The binder covers a mostly helical surface of nucleoid-associated protein EYP56_03015 from Planctomycetota, where leucines, isoleucines and methionines lie among polar and charged side chains. It is a 73-residue minibinder that meets this surface chiefly through helices 1 and 3.

Target sequence: MFKGLAGLGSLLKQAQLISGRIQGLTEELRKRRAVGSAGGGLVEIEVNGLMEVLSCRIDQSLVDQRDRELLEDLVTTAFNQAVGKSRELHAEAMREMTGGLEIPGLEDALSKVLGEGPAGKADKEAENEEEGRRPG

Starting binder: HPSLRERLRRGASYYFYQSLYMILEVIVSQLPPEKREEREEEAFDGLEEAYEAGDPRLMSRVLAEFLEPVAEQ

Here is the predicted structure of the unmutated complex.
């Protein structure tokens, strides 16, 4: 696995890079924000890249309806959307933090955490648009 | 209910914990035996404890403190 002094020197250099990058990662994730919404904007929930809730806005018309079950449904829906967007921010920040590192197995290990959801929207768009260029 | 609250807490910080856990595991597996002594178990335990406390800054600090001696020789 480890192959002499040259391999140790590379690992020590990359450990130093990770140590420096990881110390700022929490603050970077806190700066990135996402908004989940439901009911056409009747409920909006803002979270950051650590999935901390920053604000919750509920339209007065929803409150005036006095329908607790509808309100709970819309809040749940908005929160689930916010969580999904926060996961995307997290994955992007992790790719940026680990960019340029040459640590065997790191990319594969992280893809297990970051690749839980479906392929990105870019894959769906590429599928649809490539149909016209290559009939094959 | 307690199980719903626990599910929400786990979801909120779970991916950050798993990402740092994987980074720690990969780095530890590449250290020479003399640098892997007892410190690796403490680092993994500390990371889990920070996760259970819901403290992402502490999670980052645990990993950084493990890596600092490796970088300095």
């Amino acid at each position: 696995m480890f192959k002499g002094l040259a391999g140790l020197g590379s690992l020590l250099k990359q450990a130093q890079l990770i140590s420096g990058r990881i110390q700022g990662l929490t603050e970077e994730l806190r700066k990135r924000r996402a908004v989940g919404s439901a009911g056409g904007g009747l409920v909006e929930i803002e979270v950051n890249g650590l999935m901390e809730v920053l604000s919750c806005r509920i339209d007065q018309s929803l409150v005036d309806q006095r329908d607790r079950e509808l309100l709970e449904d819309l809040v749940t829906t908005a929160f689930n959307q916010a969580v999904g967007k926060s996961r995307e921010l997290h994955a992007e920040a992790m790719r940026e933090m680990t960019g340029g590192l040459e640590i065997p197995g790191l990319e594969d290990a992280l893809s297990k955490v970051l690749g839980e959801g479906p392929a990105g929207k870019a894959d769906k768009e590429a599928e649809n648009e490539e149909e016209g260029r290559r009939p094959g | 209910h307690p199980s719903l609250r626990e599910r929400l807490r786990r979801g909120a910080s779970y991916y950050f914990y798993q990402s740092l856990y994987m980074i720690l595991e990969v780095i530890v597996s590449q250290l020479p035996p003399e640098k892997r002594e007892e410190r690796e178990e403490e680092a993994f335990d500390g990371l889990e404890e920070a996760y259970e406390a819901g403290d992402p800054r502490l999670m980052s600090r645990v990993l950084a403190e493990f890596l600092e001696p490796v970088a300095e020789q």

All structures and binding effects here are computed, and none has been tested experimentally. Each round mutates the working design, the best one so far. Residues belong to the binder unless marked as the target's.

## Round 1

Y15 contacts target M51 and R87, hydrogen-bonding to the latter. L31 grazes target L11, L67 lies against target A15, I18 and S19, and A71 meets target Q16. Is the Y15D+L31W+L67Y+A71Y variant a weaker or stronger partner?

Prediction: Far weaker, it appears, and it is dropped. No reliable binding arrangement emerges, so the contacts cannot identify a cause.

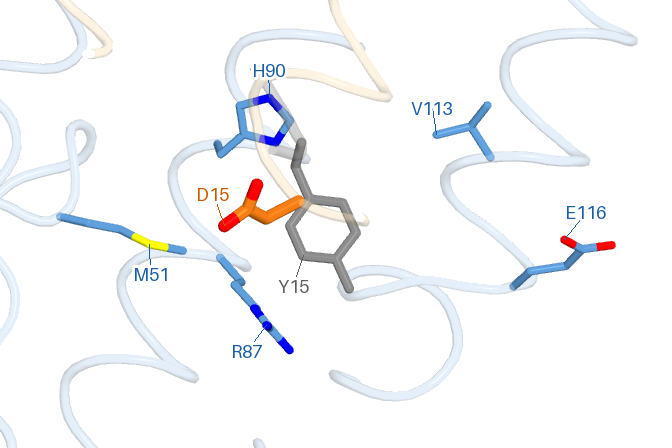
Y15D near target M51 and R87, with the old side chain gray, the new one orange and target residues blue. These views use one predicted model apiece and draw its polar contacts as dashes; the text goes by what most predictions agree on, which may be fewer bonds.

## Round 2

S19, in helix 1, rests against target M94. Does the S19L variant still hold onto the target as well as before?

Prediction: No, it holds on far less well and is discarded. Its placement becomes uncertain, perhaps because leucine is too bulky or cannot replace serine's hydroxyl.

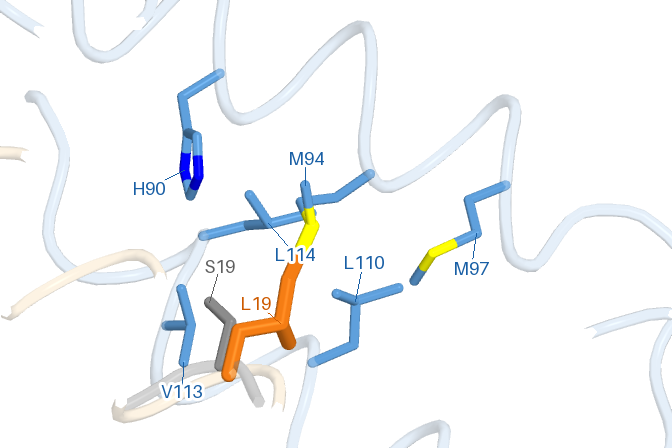
S19L near target H90 and M94.

## Round 3

F16 nestles among target L25, L29, L50 and H90, while L8 and E68 lack lasting contacts. Does L8A+F16L+E68Q make the association less stable?

Prediction: No, stability is about the same, and the working design stands. L16 retains only target H90, to which binder S19 gains a hydrogen bond, possibly offsetting the lost packing.

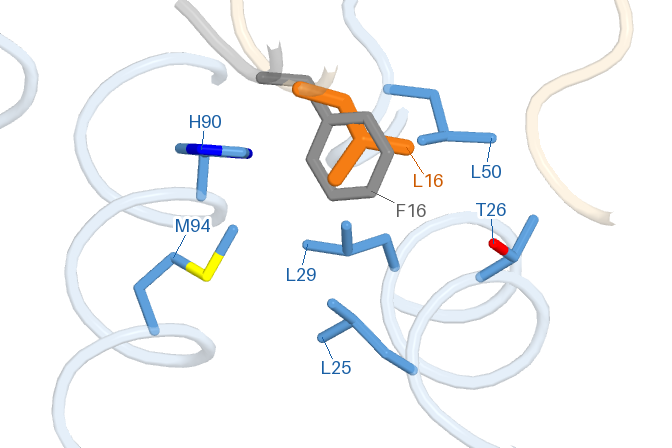
F16L amid target L25, L29, L50 and H90.

## Round 4

Y15 contacts target M51 and R87, and I27 brushes target L11, I18 and I103. Q30 hydrogen-bonds to target P104's backbone, and E68 has no steady partner. What's Y15L+I27F+Q30V+E68Q likely to do to binding?

Prediction: Likely enhance it, so all four are kept. L15 meets target R87, H90 and V113; F27 packs against target L11, A15, I18 and I103; V30 meets target L11 and P104. Q68 only grazes target S19. Fuller hydrophobic packing probably helps, though no single mutation can be credited.

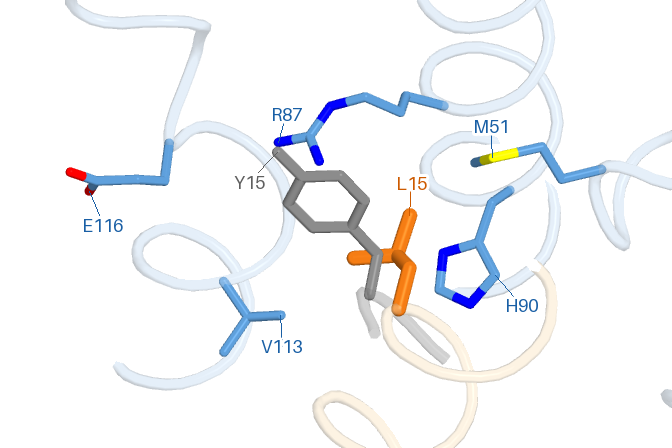
Y15L beside target R87, H90 and V113.

## Round 5

P69, in helix 3, has no regular target contact. Is the P69E variant a weaker or stronger partner?

Prediction: Stronger, it appears, and it becomes the working design. Contacts do not explain this: E69 gains none, and L31 and K35 lose packing. Removing proline, which disrupts helical hydrogen bonding, may steady the helix.

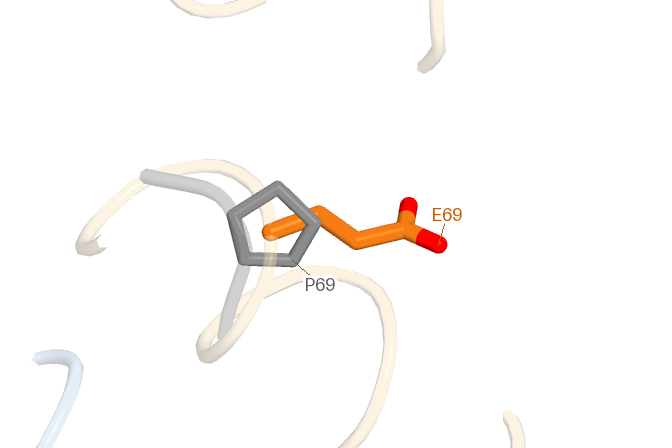
P69E, with no target residue close enough to draw.

## Round 6

A64, in helix 3, sits against target S19 and I22, its backbone hydrogen-bonded to that serine. Does the A64S variant hold on as well as before?

Prediction: Yes, about as well, and A64 stays. Serine adds hydrogen bonds to target S19 and Q23, but these may merely replace bonds to water.

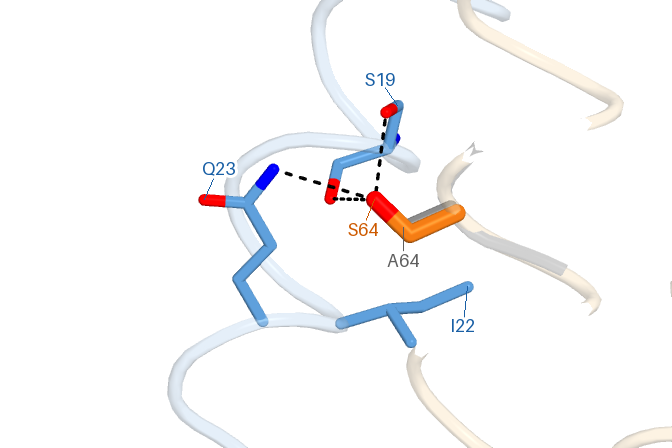
A64S beside target S19, I22 and Q23.

## Round 7

Q18 contacts target V113, S19 hydrogen-bonds to target H90 and touches target M94, and A71 meets target Q16. Does Q18R+S19G+A71Y make the association less stable?

Prediction: Yes, far less stable, and the set is rejected. No dependable complex emerges. Glycine removes the hydroxyl and may loosen helix 1, but the other mutations could also be responsible.

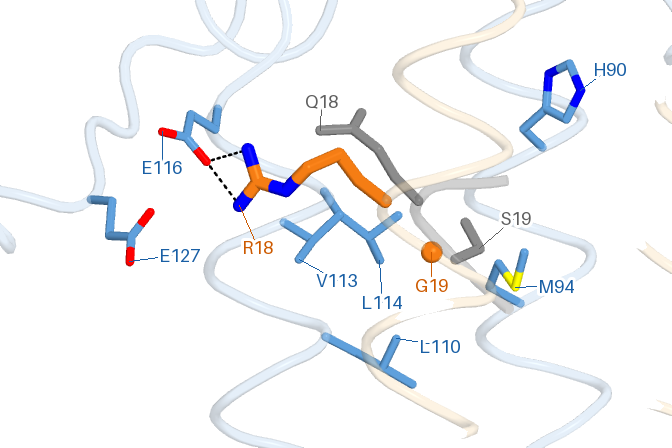
S19G and Q18R near target H90, M94 and V113.

## Round 8

The loop residue L31 lightly touches target L8 and L12. What's L31R likely to do to binding?

Prediction: Likely diminish it, so L31 remains. Arginine finds no steady partner, and I23, V26 and V30 lose packing against target L110, G105 and P104, respectively. A charge may unsettle this nonpolar neighborhood.

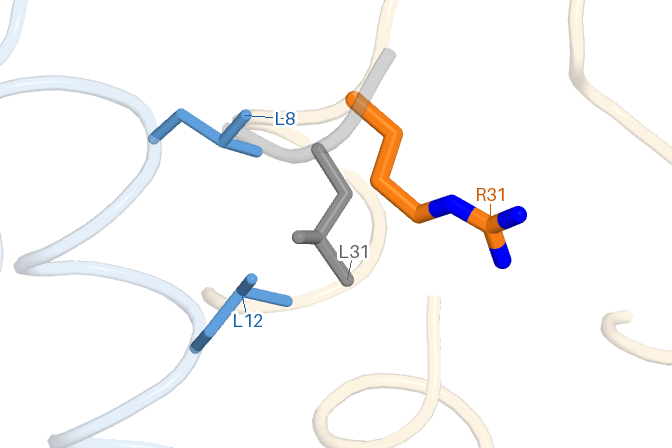
L31R near target L8 and L12.

## Round 9

L15 contacts target R87 and H90, V26 target G105 and L106, and V30 target L11 and P104. P56 touches target L50, and its backbone hydrogen-bonds to target T26. Is the L15F+V26I+V30A+P56Q variant a weaker or stronger partner?

Prediction: Much weaker, it appears, and it is set aside. Each mutated position loses a partner (target H90, G105, P104 and T26), suggesting that shape matters as well as hydrophobicity.

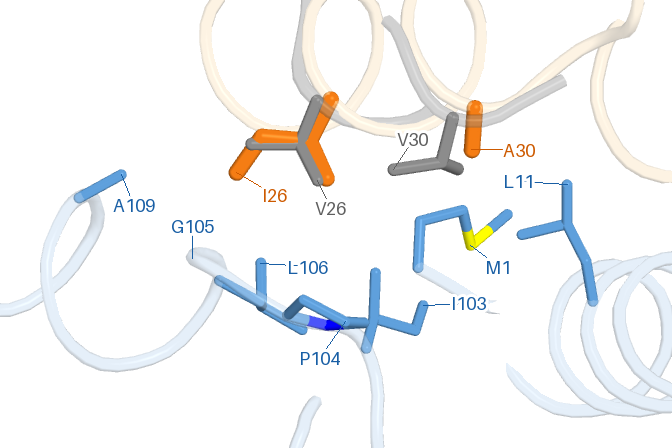
V26I and V30A near target L11, P104, G105 and L106.

## Round 10

A12 skims target L50 and M51, M22 contacts target A109 and V113, and I23 meets target L110. R57 forms a salt bridge with target E27, close to target R30. Does the A12I+M22N+I23S+R57H variant still hold on as well?

Prediction: No, far less well, and it is abandoned. The binder cannot be placed reliably. Making two hydrophobic contact residues polar is one plausible cause, and crowding at position 12 another.

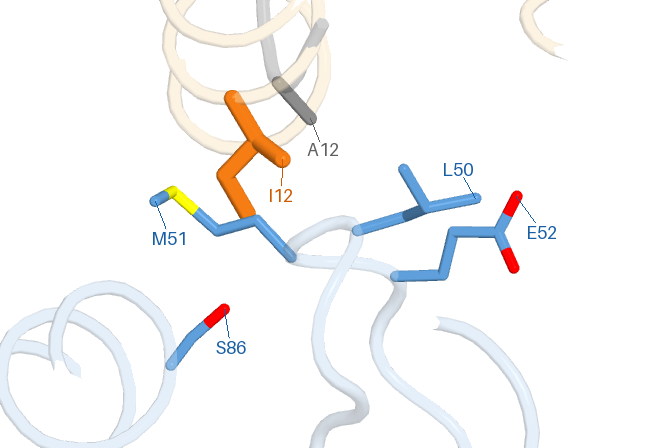
A12I near target L50 and M51, with the variant overlaid on the earlier design's pose.

## Round 11

A64 packs against target S19 and I22. Does A64N make the association less stable?

Prediction: Yes, much less stable, so alanine is retained. Asparagine hydrogen-bonds to target S19 but loses target I22. Since serine is tolerated, size seems a likelier problem than polarity alone.

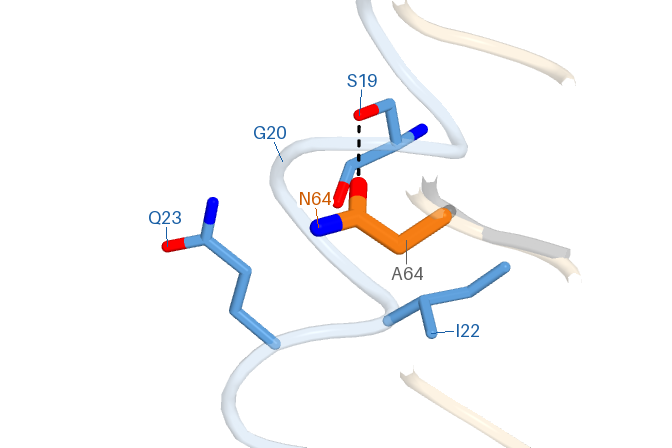
A64N beside target S19 and I22.

## Round 12

L31 grazes target L8 and L12, L63 contacts target I22, and A71 meets target Q16. What's L31M+L63F+A71R likely to do to binding?

Prediction: Likely diminish it greatly, and none is kept. F63 additionally reaches target I18 and R71 retains target Q16, but M31 lacks steady contact and F16 loses target L50. Added bulk may shift the fit, though these contacts hardly explain so large a drop.

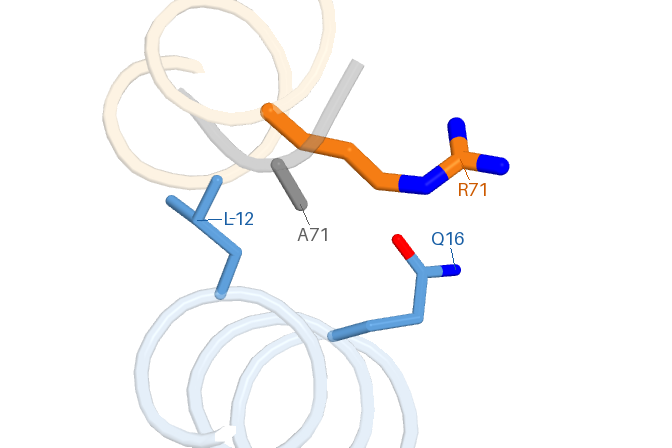
A71R near target L12 and Q16.

## Round 13

A12, in helix 1, makes only glancing contact with target L50 and M51. Is the A12G variant a weaker or stronger partner?

Prediction: Stronger, it appears, and the mutation carries forward. G12 skims the same residues, while binder L8 gains target M51 and V83, and F16 loses target H90. Removing the methyl group may let the helix settle closer.

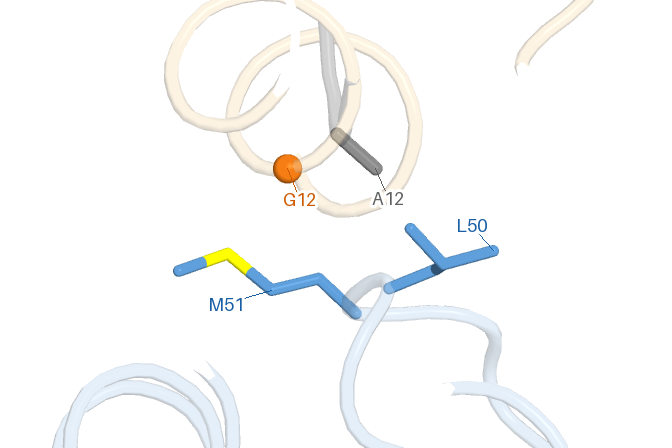
A12G beside target L50 and M51.

## Round 14

L8 now contacts target M51, F79 and V83; F16 meets target L25, L29 and L50; M22 touches target A109 and V113. Does the L8A+F16L+M22A variant hold on as well as before?

Prediction: Yes, and even better, so all three are adopted. A8 meets target F79, L16 target H90 and A22 target A109, while R9 gains a backbone-to-backbone hydrogen bond with target M51. Smaller side chains may seat helix 1 better. The contrast with round 3 could reflect M22A or the changed background.

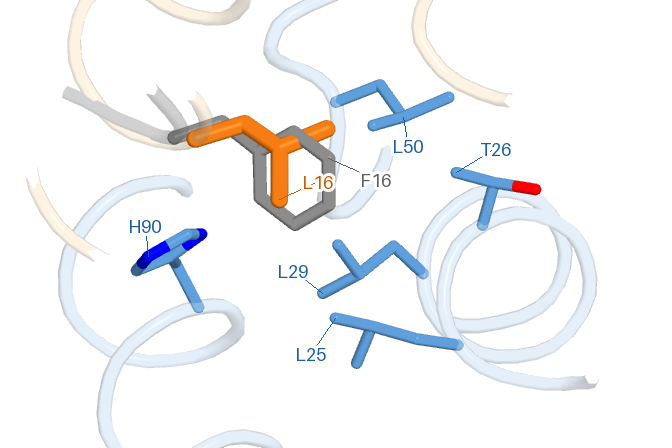
F16L near target L50 and H90.

## Round 15

R57, in helix 3, pairs with target E27 but lies near the like-charged target R30. Does R57D make the association less stable?

Prediction: No, stability is about the same, and R57 stays. Aspartate forms a salt bridge with target R30 and a hydrogen bond with target T26, while L67 loses target I18. The gains and losses seem to cancel.

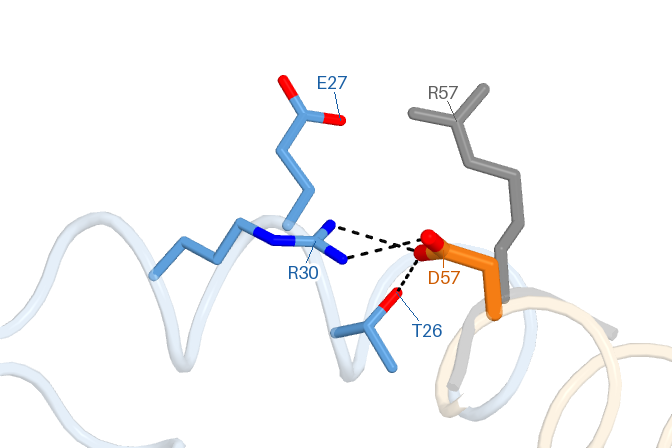
R57D beside target T26, E27 and R30.

## Round 16

Along helix 1, R5 touches target V53, R9 bonds to target M51's backbone, L16 meets target H90, and I23 meets target L110. What's R5F+R9F+L16R+I23V likely to do to binding?

Prediction: Likely diminish it sharply, leaving the working design unchanged. F5 adds target F79, F9 target E52 and R16 target L50. However, position 9's backbone bond and R57's salt bridge disappear, and V23 only brushes the target. These losses, or a charge among the target's leucines, may be responsible.

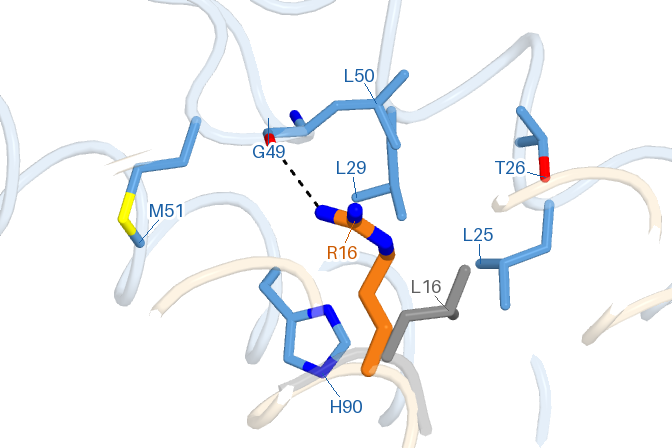
L16R amid target L25, L29, L50 and H90.

## Round 17

Q68, in helix 3, just reaches target Q16 and S19. Is the Q68T variant a weaker or stronger partner?

Prediction: Apparently neither, so Q68 remains. Threonine hydrogen-bonds to target S19, but water probably competes for this peripheral site.

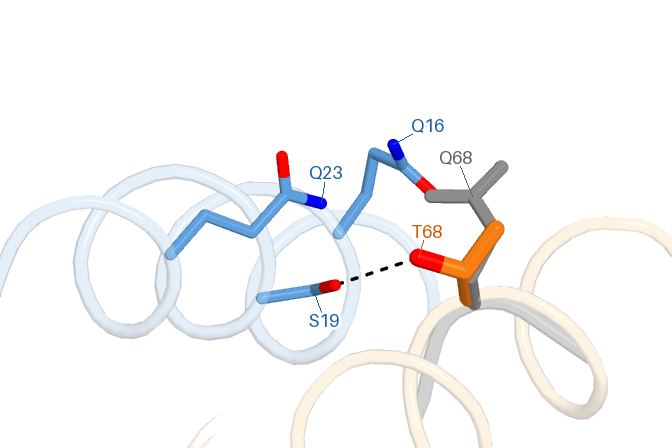
Q68T near target Q16 and S19.

## Round 18

A71, late in helix 3, rests on target Q16. Does the A71G variant still hold on as well?

Prediction: Yes, about as well, and it is not adopted. Glycine trades the packing for a backbone hydrogen bond to target Q16, and R5 loses target V53. The methyl group seems dispensable.

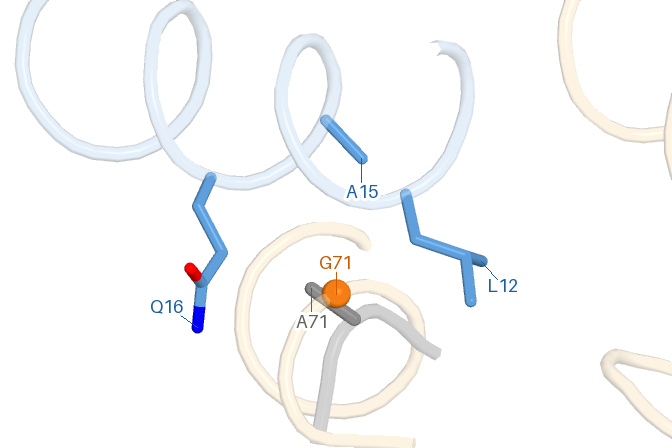
A71G near target L12, A15 and Q16.

## What the target favors

The best design carries L8A+A12G+Y15L+F16L+M22A+I27F+Q30V+E68Q+P69E and is predicted to bind far better than the starting binder.

Final sequence: HPSLRERARRGGSYLLYQSLYAILEVFVSVLPPEKREEREEEAFDGLEEAYEAGDPRLMSRVLAEFLQEVAEQ

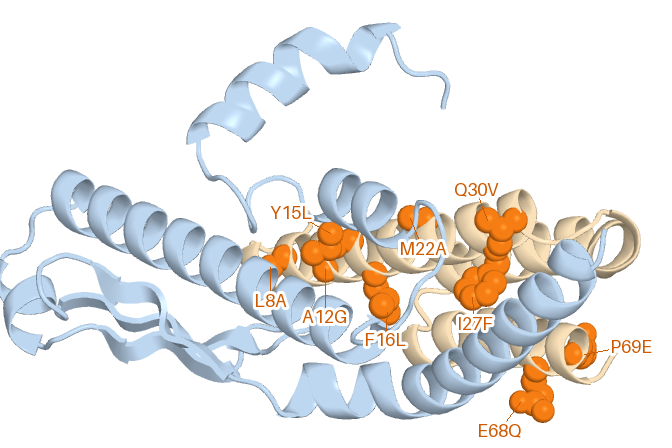
The final complex, with the target pale blue, the binder pale orange and side chains that differ from the start as orange spheres.

The predictions favor a closely fitted hydrophobic face. On helix 1, L15 and L16 meet target H90, I23 meets target L110, and V26, F27 and V30 cover the patch around target L11, I18 and I103 to L106. On helix 3, L63 and L67 engage target I22 and I18. Evidence for these positions comes from contacts and grouped mutations, so their individual contributions are uncertain.

Single mutations support glycine at binder position 12, serine over leucine at 19, leucine over arginine at 31, alanine or serine at 64, and glutamate over proline at 69. Alanines at 8 and 22 are favored as part of a group. Position 57 accepts either charge, and extra hydrogen bonds along helix 3 bring no clear predicted gain. The predictions argue against added bulk at 19 and 64 and, more tentatively, against large residues at 71 or polar replacements along the hydrophobic face.